# Substitutions in a minibinder against a Bacteroidaceae lipocalin family protein

Target, a lipocalin family protein from Bacteroidaceae (possibly one domain of it): MKNLLFLVAITFTMLFTACSKNDESELTNREKVLAQQEEVYQAVKANIVGHWKGAQRYNNSDKSKPMGWRDISQSDWKQEYIFNFDGTCTIIYSSEFRDAGTFSVIKNDDFVNFFKTQAEVFLIITFDDNEIVRTQNIWLDGEYLRLSSGALSGYKEDEHSGGEAAIRYKKE

Starting binder: SIREILKKLSRKELLRVLRILSDIVQSPNEKKEYHVRFELDSGGSIDFTLNPSQAKEIMKEILQ

In silico complex, binder last:
Amino acid sequence: MKNLLFLVAITFTMLFTACSKNDESELTNREKVLAQQEEVYQAVKANIVGHWKGAQRYNNSDKSKPMGWRDISQSDWKQEYIFNFDGTCTIIYSSEFRDAGTFSVIKNDDFVNFFKTQAEVFLIITFDDNEIVRTQNIWLDGEYLRLSSGALSGYKEDEHSGGEAAIRYKKE
Amino acid sequence: SIREILKKLSRKELLRVLRILSDIVQSPNEKKEYHVRFELDSGGSIDFTLNPSQAKEIMKEILQ
Repeated sequence: MKNLLFLVAITFTMLFTACSKNDESELTNREKVLAQQEEVYQAVKANIVGHWKGAQRYNNSDKSKPMGWRDISQSDWKQEYIFNFDGTCTIIYSSEFRDAGTFSVIKNDDFVNFFKTQAEVFLIITFDDNEIVRTQNIWLDGEYLRLSSGALSGYKEDEHSGGEAAIRYKKE
Repeated sequence: SIREILKKLSRKELLRVLRILSDIVQSPNEKKEYHVRFELDSGGSIDFTLNPSQAKEIMKEILQ
């Protein structure tokens, strides 16, 4: 790193000093993260349209069973997503309870991503009834769509989990 | 109890509760407690605290 921005504020100087001996490694890591983000983004955009059913839940807490993805029984979880070409979406909770909105898939370009080890791509749903916005991380695990818990306006929560998801969905 | 509160909610309010609960159940941290303030259409609010397992059980009660 040639430190071209010595005129940058003292706060950036402290950050560069902490990472100076790995400047080339840091730039390589940033480029890798951005490339991974672009790959996830393009994969999601190419595949998200369709009807997705809850398929598996991750076991990390039941020590009597192997760690990993396990099939969801019909008694445990039945949520479905429908994403349409026109940018509308439906969340199905049951035959009698459906939620509706519009969606977009965006790359997270917040500077905080610069310090993360994985790409972030967001699914943003704006709900029709009151324009509440939900932002979730989104990935494709082969044929599975994986969604994190999100930040939902209209309630308080102590922590946004952001990067982990317990449920993944399979396209019908 | 939460069941008595749910019986008093409109269908539109129940849908918004499901929206919140469906988000919580996607969290991989089954013991994480979420503090939710839910605003009633009639005015006022309901505060409750739950984890993903409890959210799943409440969803099952609403959806049966």

The site consists of target strands and neighbouring loops. The binder's helix 2 lies across target Tyr93 and Phe97, reaching the acidic Asp99 and Asp129 and the polar Arg134 and Gln136. Helix 3 meets target Asp76, Trp77, Tyr93 and Phe97. The binder has 64 residues, so higher numbers always belong to the target, and lower-numbered target residues are labelled as such.

All structures and binding outcomes here are computed, and none is measured. Each mutant is built on and compared with the running best, initially the starting binder.

## I20S+S22Y+P28F

This mutant is predicted to impair binding. Binder Ser20 loses the contact isoleucine makes with target Tyr155, and Tyr22 lies against Trp77 and Gln79, giving up serine's hydrogen bond to Arg134. In the binder's loop, Phe28 reaches target Arg57 and Tyr58. The binder shifts, and its Gln26 loses a backbone hydrogen bond to Ala166. The two new rings may force that movement.

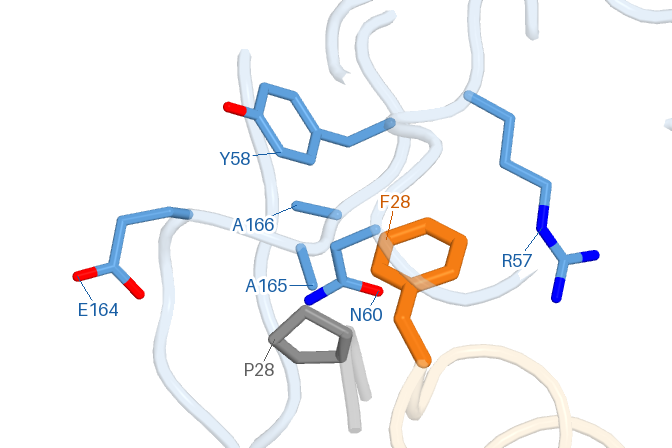
P28F near target Arg57, Tyr58 and Ala166, with the old side chain gray, the new one orange and target residues blue. These views use one predicted model apiece and draw its polar contacts as dashes; some don't hold up in repeat predictions, and the text doesn't count them.

## R19E+I20A+K60Q

The mutant comes out far behind in the prediction, with no reliable placement on the target. In the running best, binder Arg19 forms salt bridges with Asp99 and Asp129, Ile20 touches Tyr155, and Lys60 pairs with Asp76. Glutamate at 19 would face two like charges, a plausible cause, though the other substitutions may contribute.

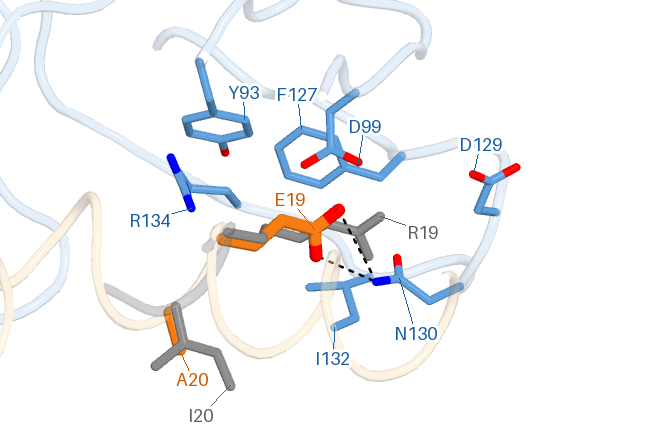
R19E+I20A beside target Asp99, Phe127, Asp129 and Arg134.

## S22G+Q26E

Together these helix 2 substitutions are predicted to impair binding. Binder Gly22 trades serine's contacts with Tyr93 and Arg134 for a backbone hydrogen bond to Gln79. Glu26 keeps Gln136 as a partner and adds hydrogen bonds to Gln79, Tyr81 and Tyr169. However, the binder moves, separating its Val25 from target Arg57 and its Pro28 from Ala166, which may outweigh the gains.

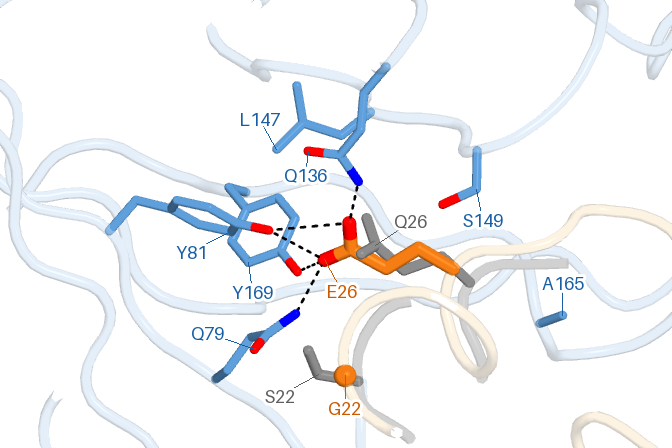
S22G+Q26E among target Gln79, Tyr81, Gln136 and Tyr169.

## S22G+Q26E+L63V

This combination comes out ahead in the prediction and becomes the running best. Binder Gly22 again bonds to Gln79, and Glu26 to Gln79, Tyr81, Gln136 and Tyr169, whose amides and hydroxyls suit a carboxylate. On helix 3, Val63 rests against Trp77 and Ser94, whereas leucine meets Tyr93 and Phe97. Binder Lys56 and Lys60 also gain contact with Trp77.

Only L63V distinguishes this mutant from the previous one, so it accounts for the reversal in this background. The shorter side chain may let helix 3 settle against the tryptophan.

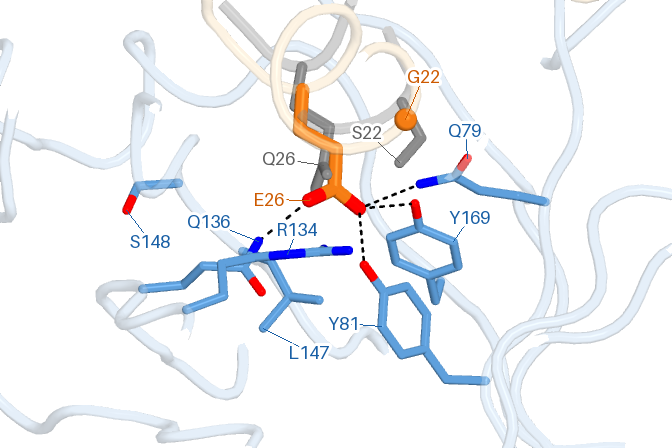
S22G+Q26E with target Gln79, Tyr81, Arg134, Gln136 and Tyr169.

## L15R+R19H

The pair is predicted to impair binding severely, and no convincing complex emerges. Binder Leu15 normally sits against Tyr93, Phe97, Arg98 and Asp99, while Arg19 bridges Asp99 and Asp129. Arginine at 15 would bring charge into a partly aromatic patch. Histidine at 19 is shorter and mostly neutral, so it probably cannot replace the salt bridges.

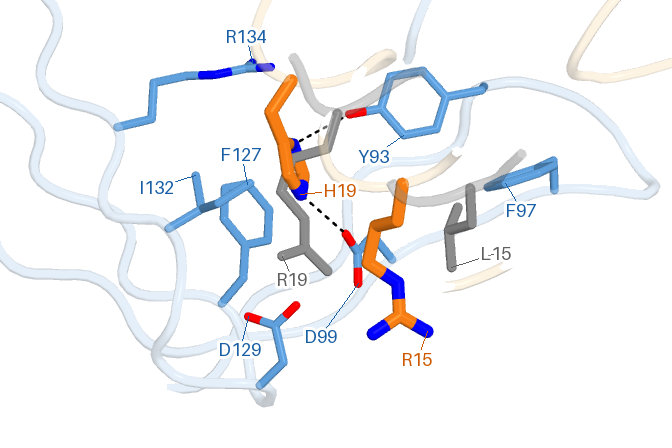
L15R+R19H near target Tyr93, Phe97, Asp99 and Asp129.

## L15A+L18E+S27D

The prediction puts this mutant far behind, and its position on the target is uncertain. Binder Leu15 and Leu18 both cover Tyr93 and Phe97 in the running best, whereas loop residue Ser27 only grazes Ser149 and Ala166. Shrinking one leucine and charging the other likely undoes the hydrophobic contact.

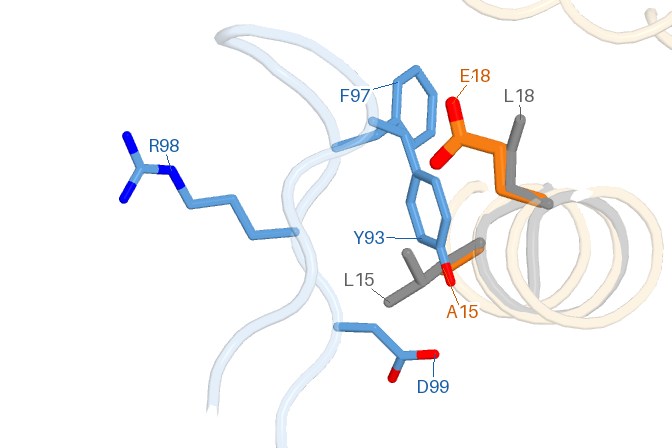
L15A+L18E laid onto the running best's pose, beside target Tyr93, Phe97, Arg98 and Asp99.

## R16L+G22Y+K60A

These substitutions are predicted to impair binding greatly. Binder Tyr22 fits among Gln79, Tyr81, Ile91, Tyr93 and Arg134, hydrogen bonding to Tyr81 and Arg134. But Leu16 loses arginine's salt bridge to Glu131, and Ala60 loses lysine's bond to the Ser75 backbone and most of its contact with Trp77. Binder Leu15, Ile20 and Asp23 lose contacts too. A well-connected new side chain can thus belong to a poorer design, although its share of the blame is unknown.

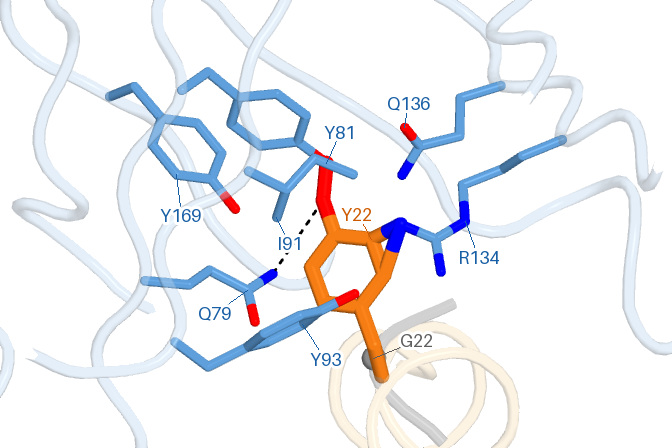
G22Y among target Gln79, Tyr81, Ile91, Tyr93 and Arg134.

## L15F+L18E

This mutant falls far behind in the prediction and has no dependable bound arrangement. Both binder leucines ordinarily contact Tyr93 and Phe97. Phenylalanine keeps position 15 hydrophobic, so suspicion falls on placing the charged Glu18 against those rings. L18E is not tested alone, however, and Phe15 may also be too bulky.

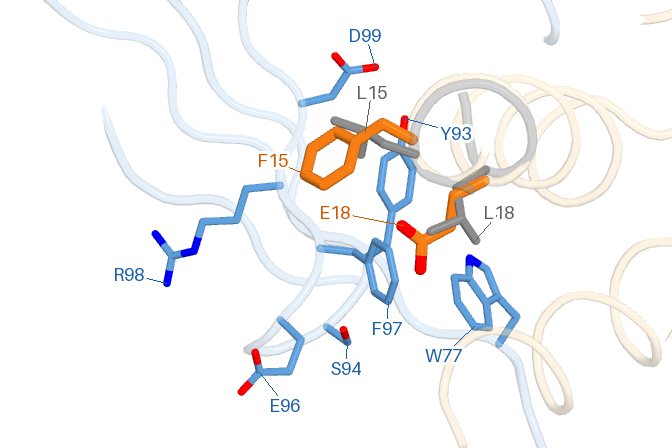
L15F+L18E superimposed on the running best's pose, near target Trp77, Tyr93 and Phe97.

## R11Y+V63L

The two changes are predicted to impair binding. Binder Tyr11 preserves arginine's hydrogen bond to the Glu96 backbone and its contact with Phe97. Leu63 returns to Tyr93 and Phe97 while still touching Trp77. Elsewhere, binder Ile20 and Asp23 part from Leu152 and Gly150 respectively, and binder Lys56 approaches the like-charged target Arg57. The result fits a preference for valine at 63, though Tyr11 may contribute.

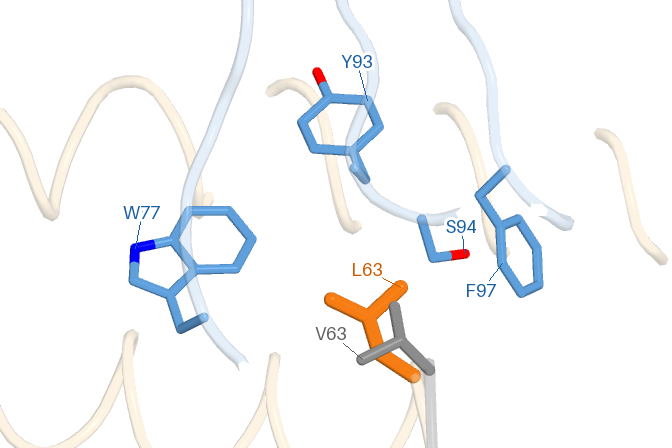
V63L beside target Trp77, Tyr93, Ser94 and Phe97.

## L18W+V25W+E26L

The mutant comes out far behind, and the prediction cannot place it with confidence. Binder Leu18 lies on Tyr93 and Phe97, and Val25 on Trp77, where tryptophans may be too large. Leucine at 26 cannot make glutamate's side-chain hydrogen bonds to Gln79, Tyr81, Gln136 and Tyr169. Crowding, lost polar bonds or both could be responsible.

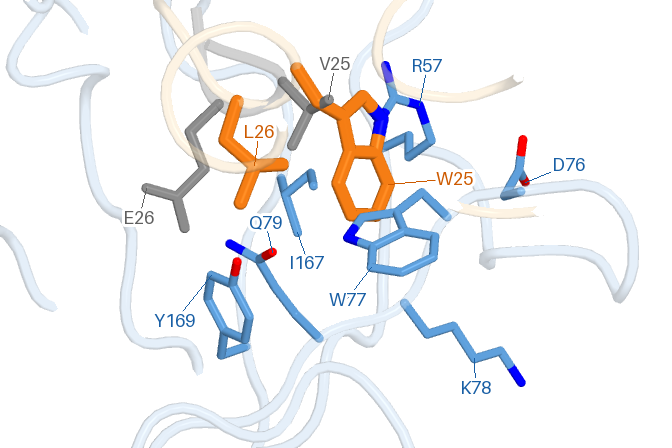
V25W+E26L laid onto the running best's pose, near target Trp77, Gln79 and Tyr169.

## S27Y+K60S

Predicted binding is about the same, and the running best stays. Binder Tyr27 turns serine's glancing contact with Ser149 into packing and a hydrogen bond. Ser60 gives up the bond to Ser75 and only brushes Trp77, while binder Gly22 and Glu26 lose their bonds to Gln79. The gains and losses may cancel.

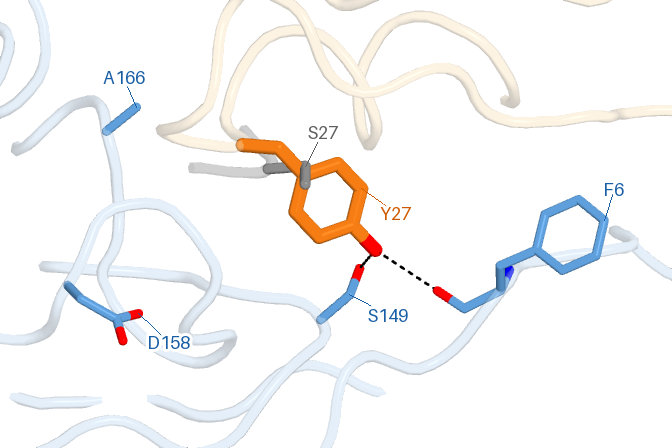
S27Y near target Ser149, Asp158 and Ala166.

## R11H+D23E

This pair is predicted to improve binding, and both substitutions join the running best. Binder His11 retains the bond to the Glu96 backbone and the contact with Phe97. Glu23 exchanges aspartate's hydrogen bonds to Ser149 and Gly150 for a salt bridge with Arg134 and contact with Gln136. Binder Glu26 also gains packing against Tyr169. Glutamate's longer reach toward Arg134 is the likelier explanation, but neither substitution is tested alone.

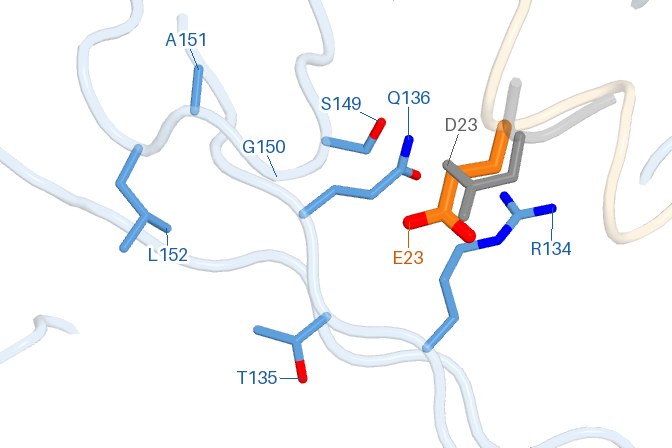
D23E beside target Arg134, Gln136, Ser149 and Gly150.

## V17L+N29D

The mutant comes out level in the prediction and is not kept. Neither binder position 17, in helix 2, nor 29, in the following loop, holds a lasting contact with the target before or after. Binder Arg16 loses its salt bridge, which in the running best is with Asp129, at no evident cost.

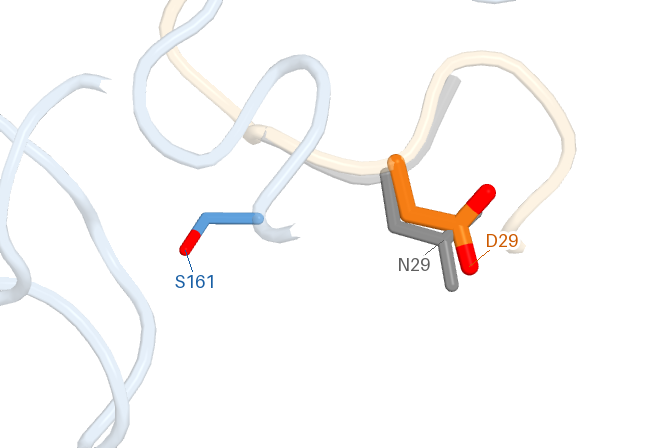
N29D with target Ser161.

## K31L+K60V

Binding is predicted to be essentially unchanged, so the running best stands. Binder loop position 31 makes no steady contact as either lysine or leucine. Val60 still touches Trp77 but lacks lysine's bond to Ser75, and binder Arg16 again loses its bridge to Asp129. Both polar contacts appear dispensable here.

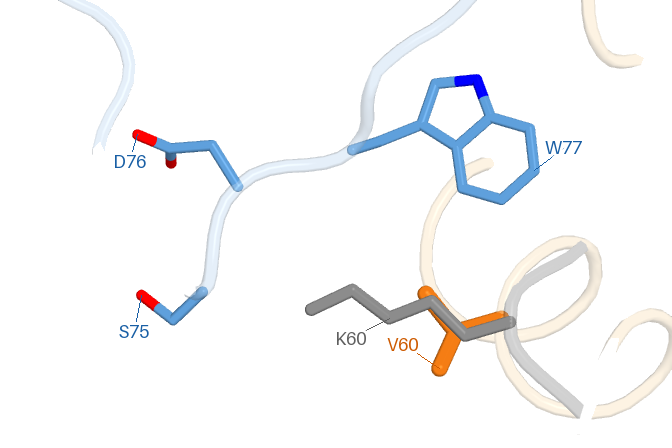
K60V beside target Ser75, Asp76 and Trp77.

## R16K+R19Y

These changes are predicted to impair binding sharply, leaving no well-defined complex. In the running best, binder Arg16 pairs with Asp129, while Arg19 bridges Asp99 and Asp129, lies against Phe127 and bonds to Asn130. Lysine preserves the charge at 16, whose bridge appears expendable, so the neutral Tyr19 is the more probable cause.

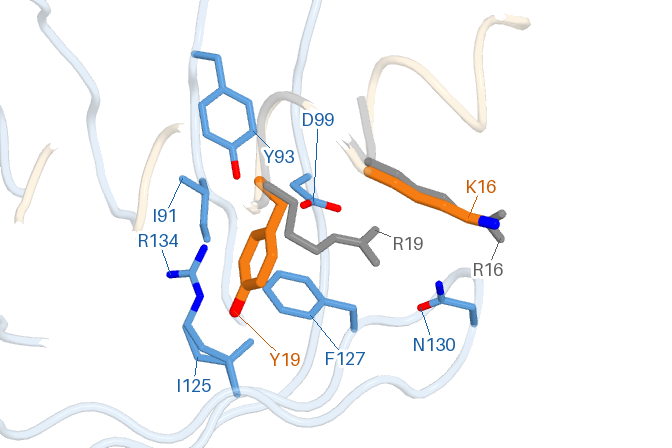
R16K+R19Y superimposed on the running best's pose, near target Asp99, Phe127 and Asn130.

## S27D+S53E+K56E

This mutant roughly ties with the running best in the prediction and is not adopted. Binder Asp27, like serine, only skims Ala166, and position 53 on helix 3 remains without a steady partner. Glu56 keeps lysine's contact with Trp77, bonds to its backbone and forms a salt bridge with target Arg57. It also sits near Asp76, whose repulsion may offset those gains.

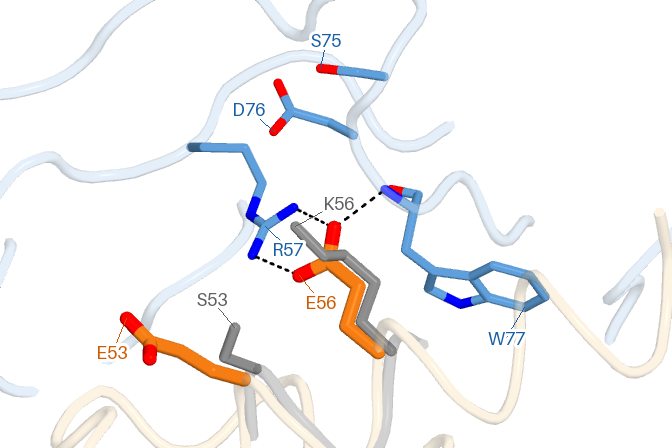
S53E+K56E with target Arg57, Ser75, Asp76 and Trp77.

## R11H+S22G+D23E+Q26E+L63V

The best design overall carries these substitutions. It comes out far ahead of the starting binder in the prediction, with a confidently modelled interface.

Final binder: SIREILKKLSHKELLRVLRILGEIVESPNEKKEYHVRFELDSGGSIDFTLNPSQAKEIMKEIVQ

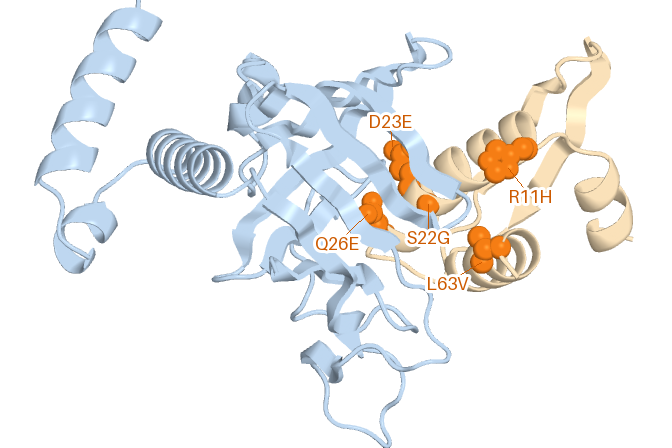
The whole final complex, with the target pale blue, the binder pale orange and side chains that differ from the start as orange spheres.

The predictions favor an interface carried mainly by binder helix 2. Leucines at 15 and 18 cover target Tyr93 and Phe97, and arginine at 19 meets Asp99 and Asp129. Every mutant that alters one of these falls far behind, though each contains several substitutions. Further along, the favored design has glutamate at 23 facing target Arg134, and glycine at 22 with glutamate at 26 at the polar patch of Gln79, Tyr81, Gln136 and Tyr169. That last pair comes out ahead only when joined by valine at 63, against target Trp77.

Other binder positions look more permissive. Histidine at 11 preserves the contacts with target Glu96 and Phe97, and positions 17, 27, 29, 31, 53, 56 and 60 each accept some change with little predicted effect. The predictions argue against losing the positive charge at 19, placing charged or very differently sized side chains at 15 and 18, and, less certainly, introducing large rings at 22 or 25 or a hydrophobic residue at 26.